# Fitting an antibody to a sheet and a helix

How can one binder satisfy both a β-sheet face, where hydrophobic and polar side chains mingle, and a neighbouring helix that carries charges of both signs? That is the problem at this site on a DUF1876 domain-containing protein from Catenulisporales.

Target sequence: MDLNVKRWRANVFLFEEDGETAATAVLETGANTIHGVGSAKRNPADFDVEGIGDELAAGRALIALGRRLLGITEEDIAQVEGHPVHVSE

Starting antibody Fv: VH: QVQLQQSGPRLVRPSQTLSLTCAISGDSNSLKYYAWSWIRQSPSRGLEWLGRTSHYGRWTNDYAVSVKSRITVNPDTSRNQFTLQLNSVTPEDTALYYCARTLSPSNLGSFAYWGQGTLVTVSS VL: QSALTQPASVSGSPGQSITISCTGTSSDIGGYDDVSWYQQHPDKAPKVLLYDVSKRPSGVSSRFSGSKSGNTASLTISGLQAEDQADYHCSSLDHRSKVVFGGGTKLTVL

Predicted starting complex, target first:
């Protein structure tokens, strides 16, 4: 009986400068390191509460990471098939 | 002011290992907050990115496909420096080598600080 | 592996505007906004002029501006000055977060 489990790790790194939160999401796949970045400007409204900028920046970074991963998939499939392809979410 | 100071041999024989060091001054303990790269330049190939080391929870490396089988980039936090090792060099590895740091912790490829450059000649 | 294409040379007269192009593919410039531009004078390390397509680091003149359309990024230098004579390099990240550079453009100020 062969159960083959792969584990990938994603880390989200946040910093704040000049009223903007920036995030980098990093995925290691063993063969590659893939990154997505996102940011959020501080909202002067009532929701300038701890953590909102972090959530928005991190969410955007994770979405950007996912788009890069799908871009890699599209390139790899296109290389095998010899023509452009689109991979949807 | 952040300064990147390079050191290492300028002449390397074919098949040997090219080793360069980039020491960081003016910003103690910044290795874990930025991405750090080696870039080389030659008249025939222009600027060529070789690889990076960065710390996003743990040290990770990413290398250009062209050198991936021969390259290692190592951080050394105790000495506030990072190194390049390029194995099995040929005359095609003759170039001006730079170390570089990115603009911000969330940037992987826009280089705001550069070392002085080390011209490495590979010949017998 | 992708290479970014720049014209080998461009020229302009003092006071004019010039534009340097940088063309890649959907795997780099077309897909992502990690475009940077560098100025390099003889015997000097490159100096970053622009990042994220159009953003200027502190201390870089507003005469330098950037844009992107499709797979092509552009650096525009307005009010050309003699000290702008240099080599100009573009770079981008591809979808695997690897850095790719253009071949460089020599700007001559006439």
């Amino acid at each position: 009986m062969d159960l083959n489990v792969k584990r990938w790790r994603a880390n989200v790194f946040l910093f704040e400068e000049d009223g903007e939160t920036a995030a980098t999401a990093v995925l290691e796949t063993g063969a590659n390191t893939i990154h997505g970045v996102g940011s959020a400007k501080r909202n002067p409204a009532d929701f300038d509460v701890e953590g909102i900028g972090d959530e928005l920046a991190a969410g955007r970074a994770l979405i950007a990471l996912g788009r890069r991963l799908l871009g890699i998939t599209e390139e790899d499939i296109a290389q095998v098939e010899g023509h452009p392809v689109h991979v949807s979410e | 002011q952040v300064q990147l100071q390079q050191s290492g041999p300028r002449l390397v024989r074919p098949s040997q290992t090219l080793s360069l060091t980039c020491a960081i001054s003016g910003d103690s303990n910044s290795l874990k907050y930025y991405a750090w790269s080696w870039i080389r330049q030659s008249p025939s190939r222009g600027l060529e990115w070789l690889g990076r080391t960065s710390h996003y929870g743990r040290w990770t490396n990413d290398y250009a496909v062209s050198v991936k089988s021969r390259i290692t980039v190592n951080p050394d936090t105790s000495r506030n420096q990072f190194t390049l090792q390029l194995n099995s060099v040929t005359p095609e590895d003759t170039a001006l080598y730079y170390c570089a740091r990115t603009l911000s912790p969330s940037n992987l490829g826009s280089f705001a600080y550069w070392g002085q450059g080390t011209l490495v000649t590979v010949s017998s | 592996q992708s290479a970014l294409t720049q014209p080998a040379s461009v020229s302009g007269s003092p006071g004019q505007s010039i534009t340097i192009s940088c063309t890649g593919t959907s795997s780099d410039i077309g897909g992502y906004d990690d475009v940077s531009w560098y100025q390099q004078h003889p015997d000097k390390a490159p100096k970053v002029l622009l990042y994220d397509v159009s953003k200027r680091p502190s201390g870089v003149s507003s005469r330098f501006s950037g844009s992107k359309s499709g797979n092509t990024a552009s650096l525009t230098i307005s009010g050309l000055q003699a000290e702008d004579q240099a080599d100009y390099h573009c770079s981008s990240l591809d979808h695997r977060s690897k850095v790719v550079f253009g071949g460089g453009t020599k700007l001559t100020v006439l």

Structures and outcomes alike are computed, not measured, with binding judged by how a model scores each predicted interface. Residues are numbered sequentially along each chain, and those labelled heavy or light belong to the antibody.

At the start, the heavy chain lies against the target's strands, while the light chain mainly meets its helix. Each mutant is compared with the parent sequence, the best design so far.

## Heavy Lys32Tyr and heavy Tyr56His

Q: What follows from heavy Lys32Tyr and Tyr56His?

A: Computed binding holds level, and the parent sequence stays. Heavy position 32 makes no lasting contact either way. Heavy His56 rests on target Phe13, Thr24 and Val26 as tyrosine does, but lacks its backbone hydrogen bond to target Asn11. A smaller ring seems adequate.

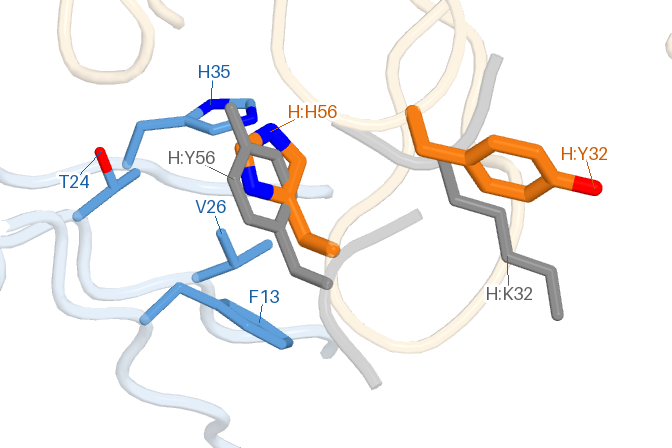
Heavy Tyr56His and Lys32Tyr, with old side chains gray, new ones orange, and target Phe13, Thr24, Val26 and His35 blue. Dashes in these pictures mark polar contacts in a single prediction; the description keeps to bonds found in a majority of the models.

## Light Ser27Glu and light Tyr32Phe

Q: How does light Ser27Glu fare with light Tyr32Phe?

A: The mutant underperforms in silico and is dropped. Light Ser27 grazes target Glu75, whereas glutamate sits near the like charge of target Glu74. Light Phe32 keeps the contact with target Arg68 and adds Arg67. Charge repulsion or the missing tyrosine hydroxyl could be responsible.

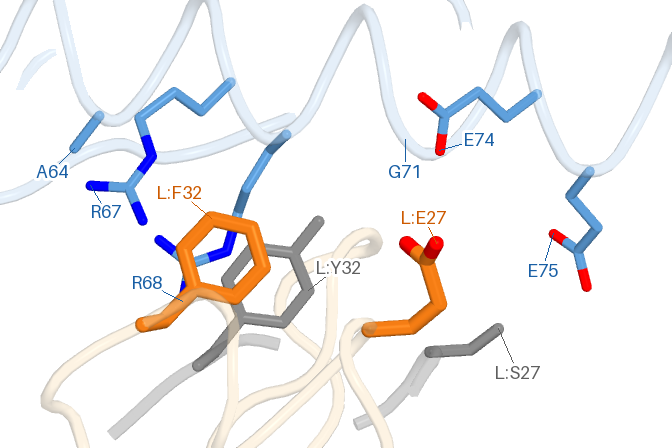
Light Tyr32Phe and Ser27Glu with target Arg67, Arg68, Glu74 and Glu75.

## Heavy Lys32Leu and light Ser27Gly

Q: What do heavy Lys32Leu and light Ser27Gly do?

A: By the score this is a tie, so neither is kept. Heavy position 32 still has no steady partner, and light Gly27 gives up only a glancing touch on target Glu75. Neither original side chain appears to contribute much.

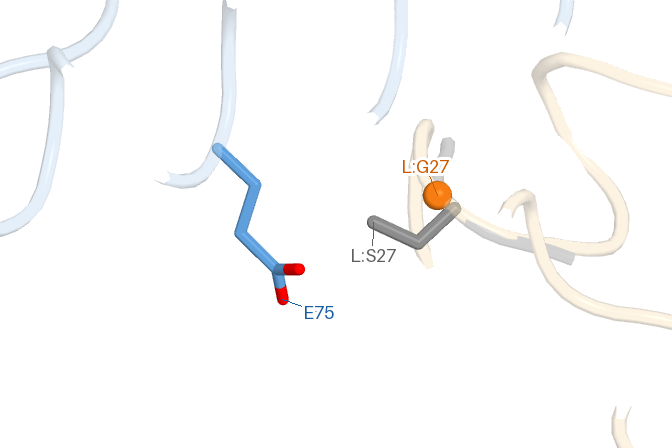
Light Ser27Gly with target Glu75.

## Heavy Gly57His and light Tyr32Phe

Q: What if heavy Gly57His accompanies light Tyr32Phe?

A: Computed binding goes down sharply, and both are discarded. In the parent sequence, heavy Gly57 brushes target Asn11 and light Tyr32 lies against target Arg68. The mutant cannot be placed reliably, so its contacts offer no explanation.

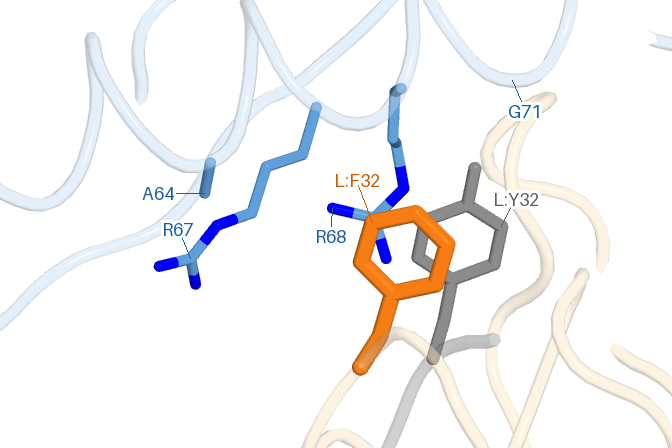
Light Tyr32Phe with target Ala64, Arg67, Arg68 and Gly71.

## Heavy Thr60Asn and light Asp34Trp

Q: How do heavy Thr60Asn and light Asp34Trp affect the complex?

A: They are predicted to destabilize it greatly and are dropped. Originally, heavy Thr60 touches target Glu28 and light Asp34 forms a salt bridge with target Arg68. No dependable pose remains. Exchanging that charge partner for a bulky indole is a plausible cause, though it is not tested alone.

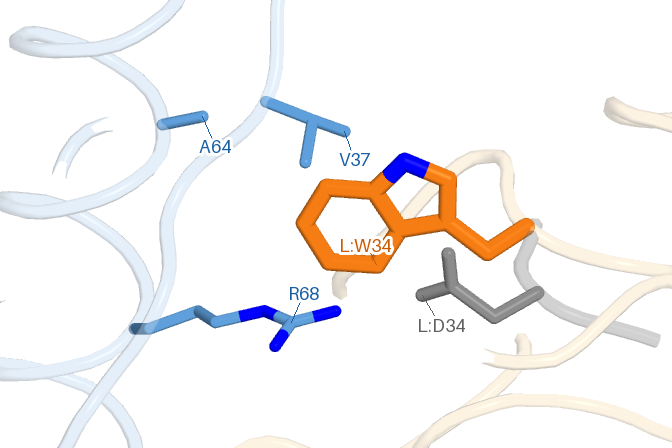
Light Asp34Trp with target Val37, Ala64 and Arg68.

## Heavy Thr60Ala and heavy Pro105Leu

Q: Where do heavy Thr60Ala and Pro105Leu leave the design?

A: It performs about equally in silico, so the parent sequence stands. Heavy Ala60 lets go of target Glu28. Heavy Leu105 covers target Phe15, as proline does, and adds a backbone hydrogen bond to target Thr24. One nonpolar side chain apparently stands in for another.

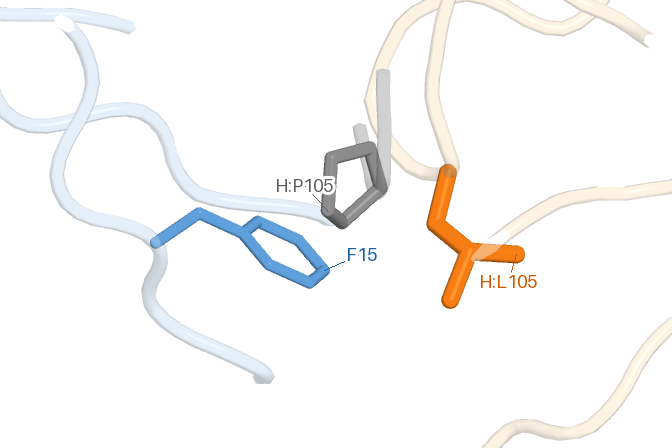
Heavy Pro105Leu with target Phe15.

## Light Tyr32Glu and light Asp94Tyr

Q: What comes of light Tyr32Glu plus Asp94Tyr?

A: This mutant is far inferior by the score and is set aside. Both original residues hold target Arg68, light Tyr32 by packing and light Asp94 through a backbone hydrogen bond. The new binding geometry is uncertain, but the result suggests that ring and acid cannot simply trade places.

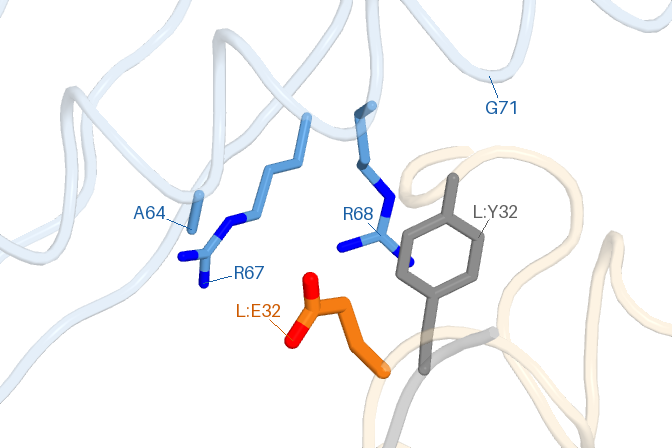
Light Tyr32Glu, laid onto the parent's pose, with target Arg67 and Arg68.

## Heavy Leu108His and light Ser97Thr

Q: What is the effect of heavy Leu108His with light Ser97Thr?

A: Computed binding goes up, and this becomes the parent sequence. Heavy His108 retains leucine's contact with target His35 and also reaches Thr24. Light Thr97 packs against target His35, here without serine's hydrogen bonds. A polar ring may suit this partly polar patch, but either replacement could supply the gain.

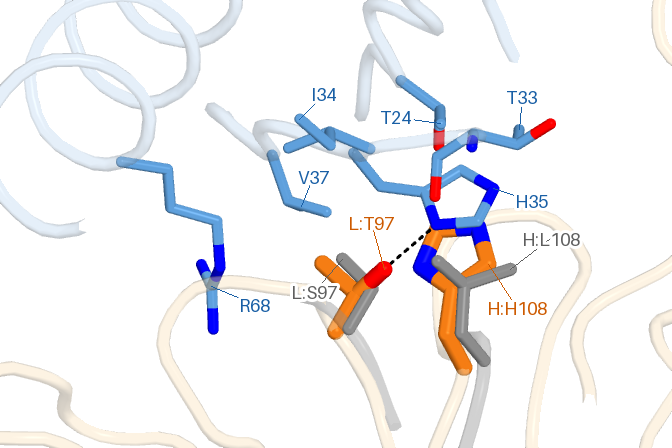
Light Ser97Thr and heavy Leu108His with target Thr24, Ile34, His35 and Val37.

## Heavy Arg58Tyr and light Asp94Asn

Q: How does the design respond to heavy Arg58Tyr and light Asp94Asn?

A: Predicted stability hardly moves, and neither is adopted. Heavy position 58 trades a salt bridge with target Glu28 for a hydrogen bond to Asn11, while heavy Thr60 gains a hydrogen bond to that glutamate, perhaps compensating. Light Asn94, similar in shape to aspartate, preserves the backbone hydrogen bond to target Arg68.

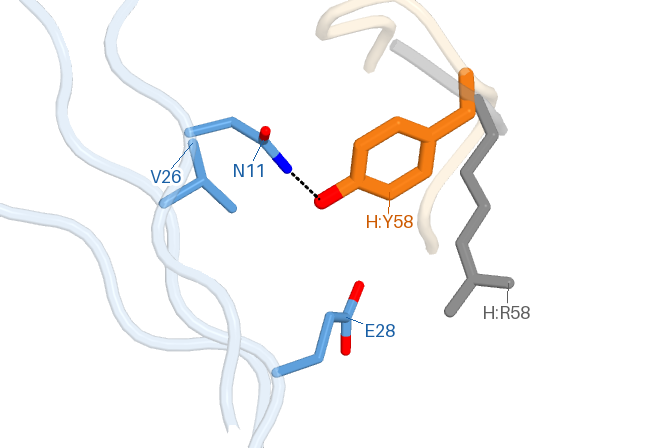
Heavy Arg58Tyr with target Asn11, Val26 and Glu28.

## Light Ser27Phe and light His95Asn

Q: What happens with light Ser27Phe and His95Asn?

A: The mutant outperforms the parent sequence in silico and takes its place. Light Ser27, which in that parent hydrogen-bonds to target Glu75, gives way to a ring lying along target Glu74 and Glu75. Light Asn95 keeps histidine's packing on target Gly71 and Ile72 and its bond to the Gly71 backbone, and hydrogen-bonds to Glu75. The two positions seem to exchange packing and bonding roles, so neither earns sole credit.

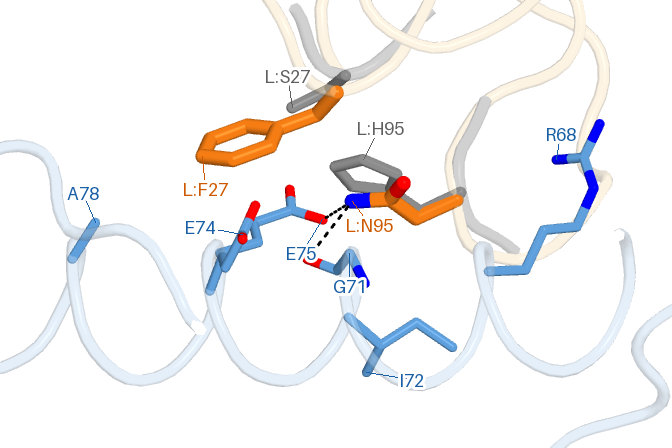
Light His95Asn and Ser27Phe with target Gly71, Ile72, Glu74 and Glu75.

## Heavy Ser54Leu and heavy Gly57Glu

Q: What do heavy Ser54Leu and Gly57Glu do to the complex?

A: They are predicted to stabilize it, and both enter the parent sequence. Heavy Leu54 just reaches target His35, where serine has no steady contact. Heavy Gly57 only skims target Phe13, but glutamate packs against it and hydrogen-bonds to target Asn11. Heavy Tyr33 and Tyr56 also gain contact with target Phe15, although heavy Lys68 loses its bond to the backbone of target Ala31. Broader coverage of the sheet may explain the gain.

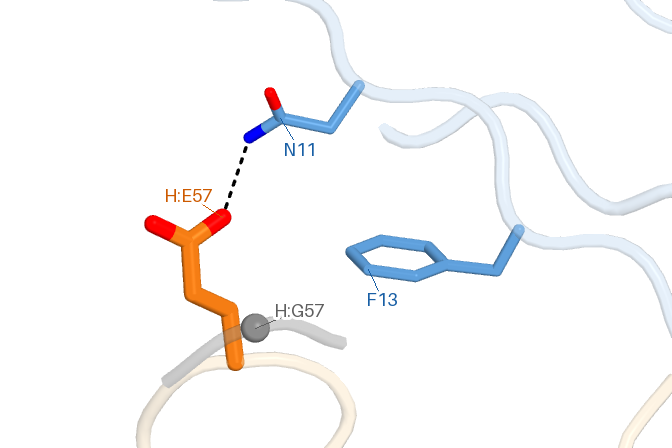
Heavy Gly57Glu with target Asn11 and Phe13.

## Heavy Tyr56Gln and light Tyr32Asp

Q: How does a mutant with heavy Tyr56Gln and light Tyr32Asp compare?

A: It is inferior by the score and is not kept. Heavy Gln56 still touches target Phe13 and hydrogen-bonds to Thr24, but loses tyrosine's packing on Phe15 and Val26. Light Asp32 swaps packing on target Arg68 for a salt bridge, while light Asp94 loses its bond to that arginine. The new polar contacts apparently cannot make up for the two rings.

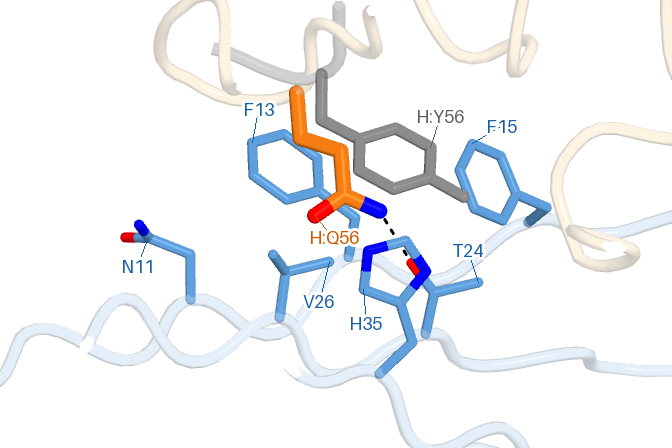
Heavy Tyr56Gln with target Phe13, Phe15, Thr24 and Val26.

## Heavy Glu57Asp and heavy His108Phe

Q: What results from heavy Glu57Asp and His108Phe?

A: Computed binding is essentially unchanged, and the parent sequence remains. The shorter heavy Asp57 keeps contact with target Phe13 but loses the hydrogen bond to Asn11. Heavy Phe108 holds target Thr24 and His35 and adds Val37. Either both differences are minor or they cancel.

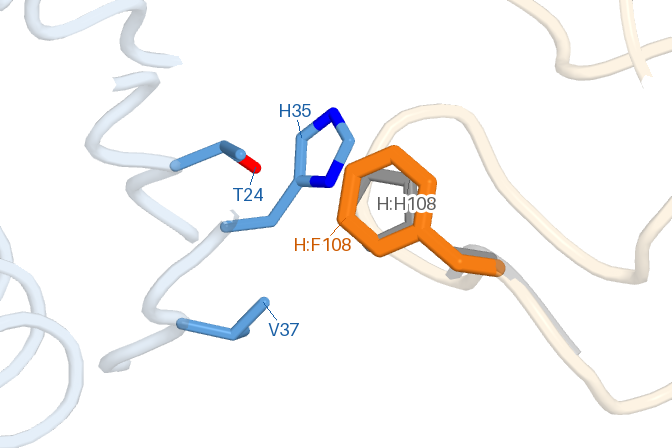
Heavy His108Phe with target Thr24, His35 and Val37.

## Heavy Pro105Tyr and heavy Ser106Trp

Q: How do heavy Pro105Tyr and Ser106Trp perform together?

A: The pair underperforms in silico and is dropped. Heavy Tyr105 stays on target Phe15, and heavy Trp106 presses on target Phe15, Ala22 and Val37, which serine merely brushes. However, heavy Tyr33 loses target Phe15 and heavy Glu57 loses its bond to target Asn11. The added bulk may shift neighbouring loops.

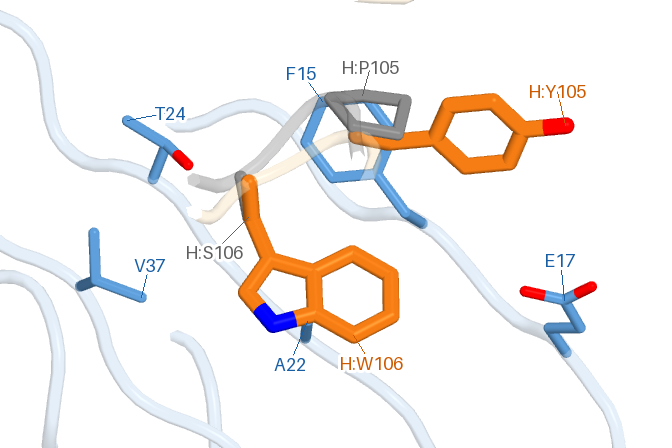
Heavy Ser106Trp and Pro105Tyr with target Phe15, Glu17, Ala22 and Val37.

## Heavy His108Leu and light Asn95Tyr

Q: What if heavy His108Leu is combined with light Asn95Tyr?

A: Computed binding goes down steeply, so both are rejected. In the parent sequence, heavy His108 meets target Thr24 and His35, and light Asn95 fits against target Gly71, Ile72 and Glu75. The mutant has no trustworthy pose. Since earlier designs dock with heavy Leu108, suspicion falls on tyrosine crowding the helix.

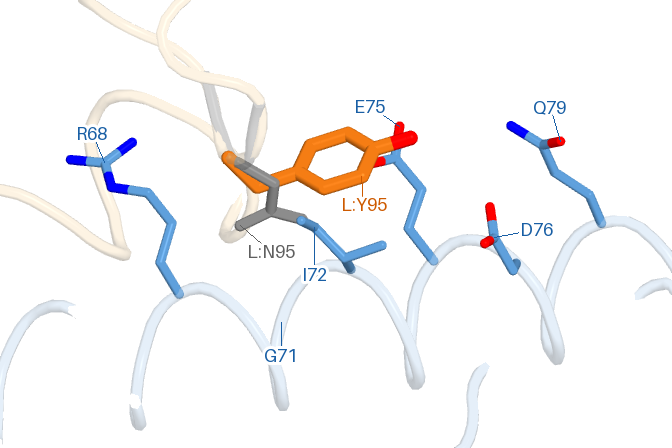
Light Asn95Tyr, laid onto the parent's pose, with target Gly71, Ile72 and Glu75.

## Heavy Pro105Arg and light Gly31Pro

Q: Where does heavy Pro105Arg with light Gly31Pro rank?

A: It roughly matches the parent sequence by the score and is not adopted. Heavy Arg105 maintains packing on target Phe15 and adds a backbone hydrogen bond to Glu17. Light position 31, previously without a steady contact, now grazes target Arg67. Heavy Tyr33 and Tyr56 both leave target Phe15, possibly offsetting these additions.

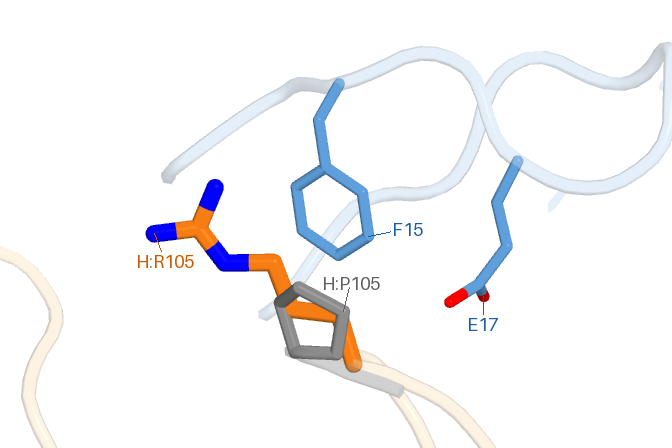
Heavy Pro105Arg with target Phe15 and Glu17.

## Heavy Arg58Lys and light Asp94Gln

Q: What is predicted for heavy Arg58Lys and light Asp94Gln?

A: They are predicted to destabilize the complex severely and are discarded. Beforehand, heavy Arg58 pairs with target Glu28 and light Asp94 bonds to target Arg68. Afterwards, no pose is reliable. Because the mutant with heavy Tyr58 tolerates losing that salt bridge, the longer side chain at light position 94 is the likelier cause, though lysine is not cleared.

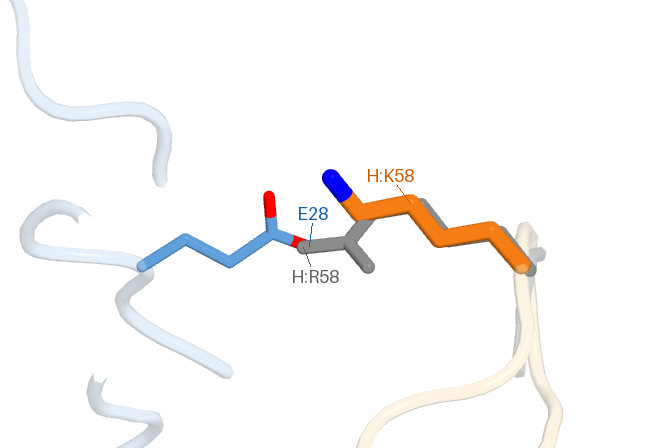
Heavy Arg58Lys, laid onto the parent's pose, with target Glu28.

## Heavy Glu57Ala and heavy Pro105Tyr

Q: How does heavy Glu57Ala fare alongside heavy Pro105Tyr?

A: The mutant draws level in silico, leaving the parent sequence in place. Heavy Ala57 touches target Phe13 without glutamate's bond to Asn11. Heavy Tyr105 retains target Phe15 and gains a backbone hydrogen bond to Glu17. Its tolerance here suggests that the earlier loss involves heavy Trp106, alone or combined with the tyrosine.

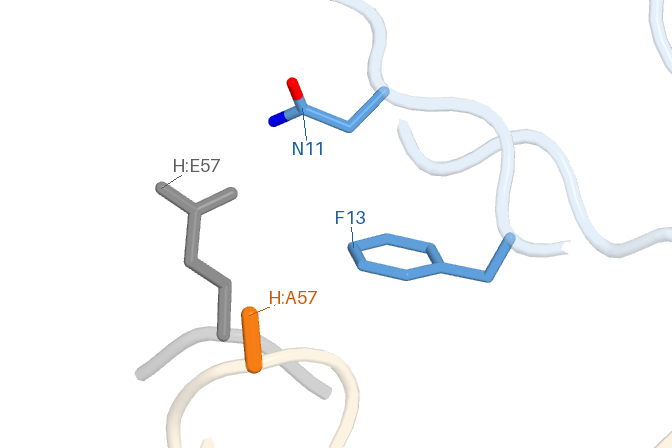
Heavy Glu57Ala with target Asn11 and Phe13.

## The resulting design and what the target wants

The best design carries heavy Ser54Leu, Gly57Glu and Leu108His with light Ser27Phe, His95Asn and Ser97Thr. It is far superior to the start by the score, and its interface is predicted with confidence.

Final sequence: VH: QVQLQQSGPRLVRPSQTLSLTCAISGDSNSLKYYAWSWIRQSPSRGLEWLGRTLHYERWTNDYAVSVKSRITVNPDTSRNQFTLQLNSVTPEDTALYYCARTLSPSNHGSFAYWGQGTLVTVSS VL: QSALTQPASVSGSPGQSITISCTGTSFDIGGYDDVSWYQQHPDKAPKVLLYDVSKRPSGVSSRFSGSKSGNTASLTISGLQAEDQADYHCSSLDNRTKVVFGGGTKLTVL

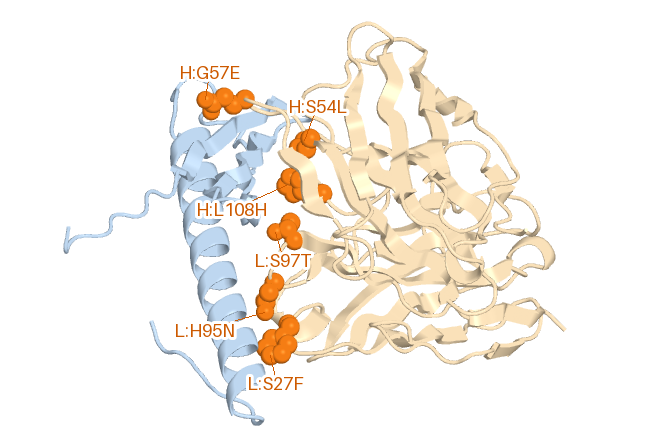
The whole final complex, with the target pale blue, the binder pale orange and side chains that differ from the start as orange spheres.

Every replacement comes paired with another, so preferences at single positions are inferences. On the sheet, the predictions favor broad coverage of target Phe13, Phe15, Thr24, Val26 and His35, supplied by rings at heavy positions 33, 56 and 108, together with heavy Glu57, heavy Pro105 and light Thr97. Heavy position 57 also accepts aspartate or alanine, and heavy position 105 accepts varied side chains that reach target Phe15. The salt bridge from heavy Arg58 to target Glu28 appears replaceable.

On the helix, they favor surrounding target Arg68 with light Tyr32, light Asp34 and a short aspartate or asparagine at light position 94. Further along, they favor light Phe27 against target Glu75 and a compact light Asn95 beside target Gly71, with the positive light Arg96, never varied here, pairing with target Glu75 and Asp76.

The predictions argue against an acid at light position 27, bulky replacements at light positions 34, 94 and 95 or heavy position 106, histidine at heavy position 57, and loss of the ring at heavy position 56. They also favor leaving light Tyr32 alone, since computed binding goes down in every mutant that replaces it.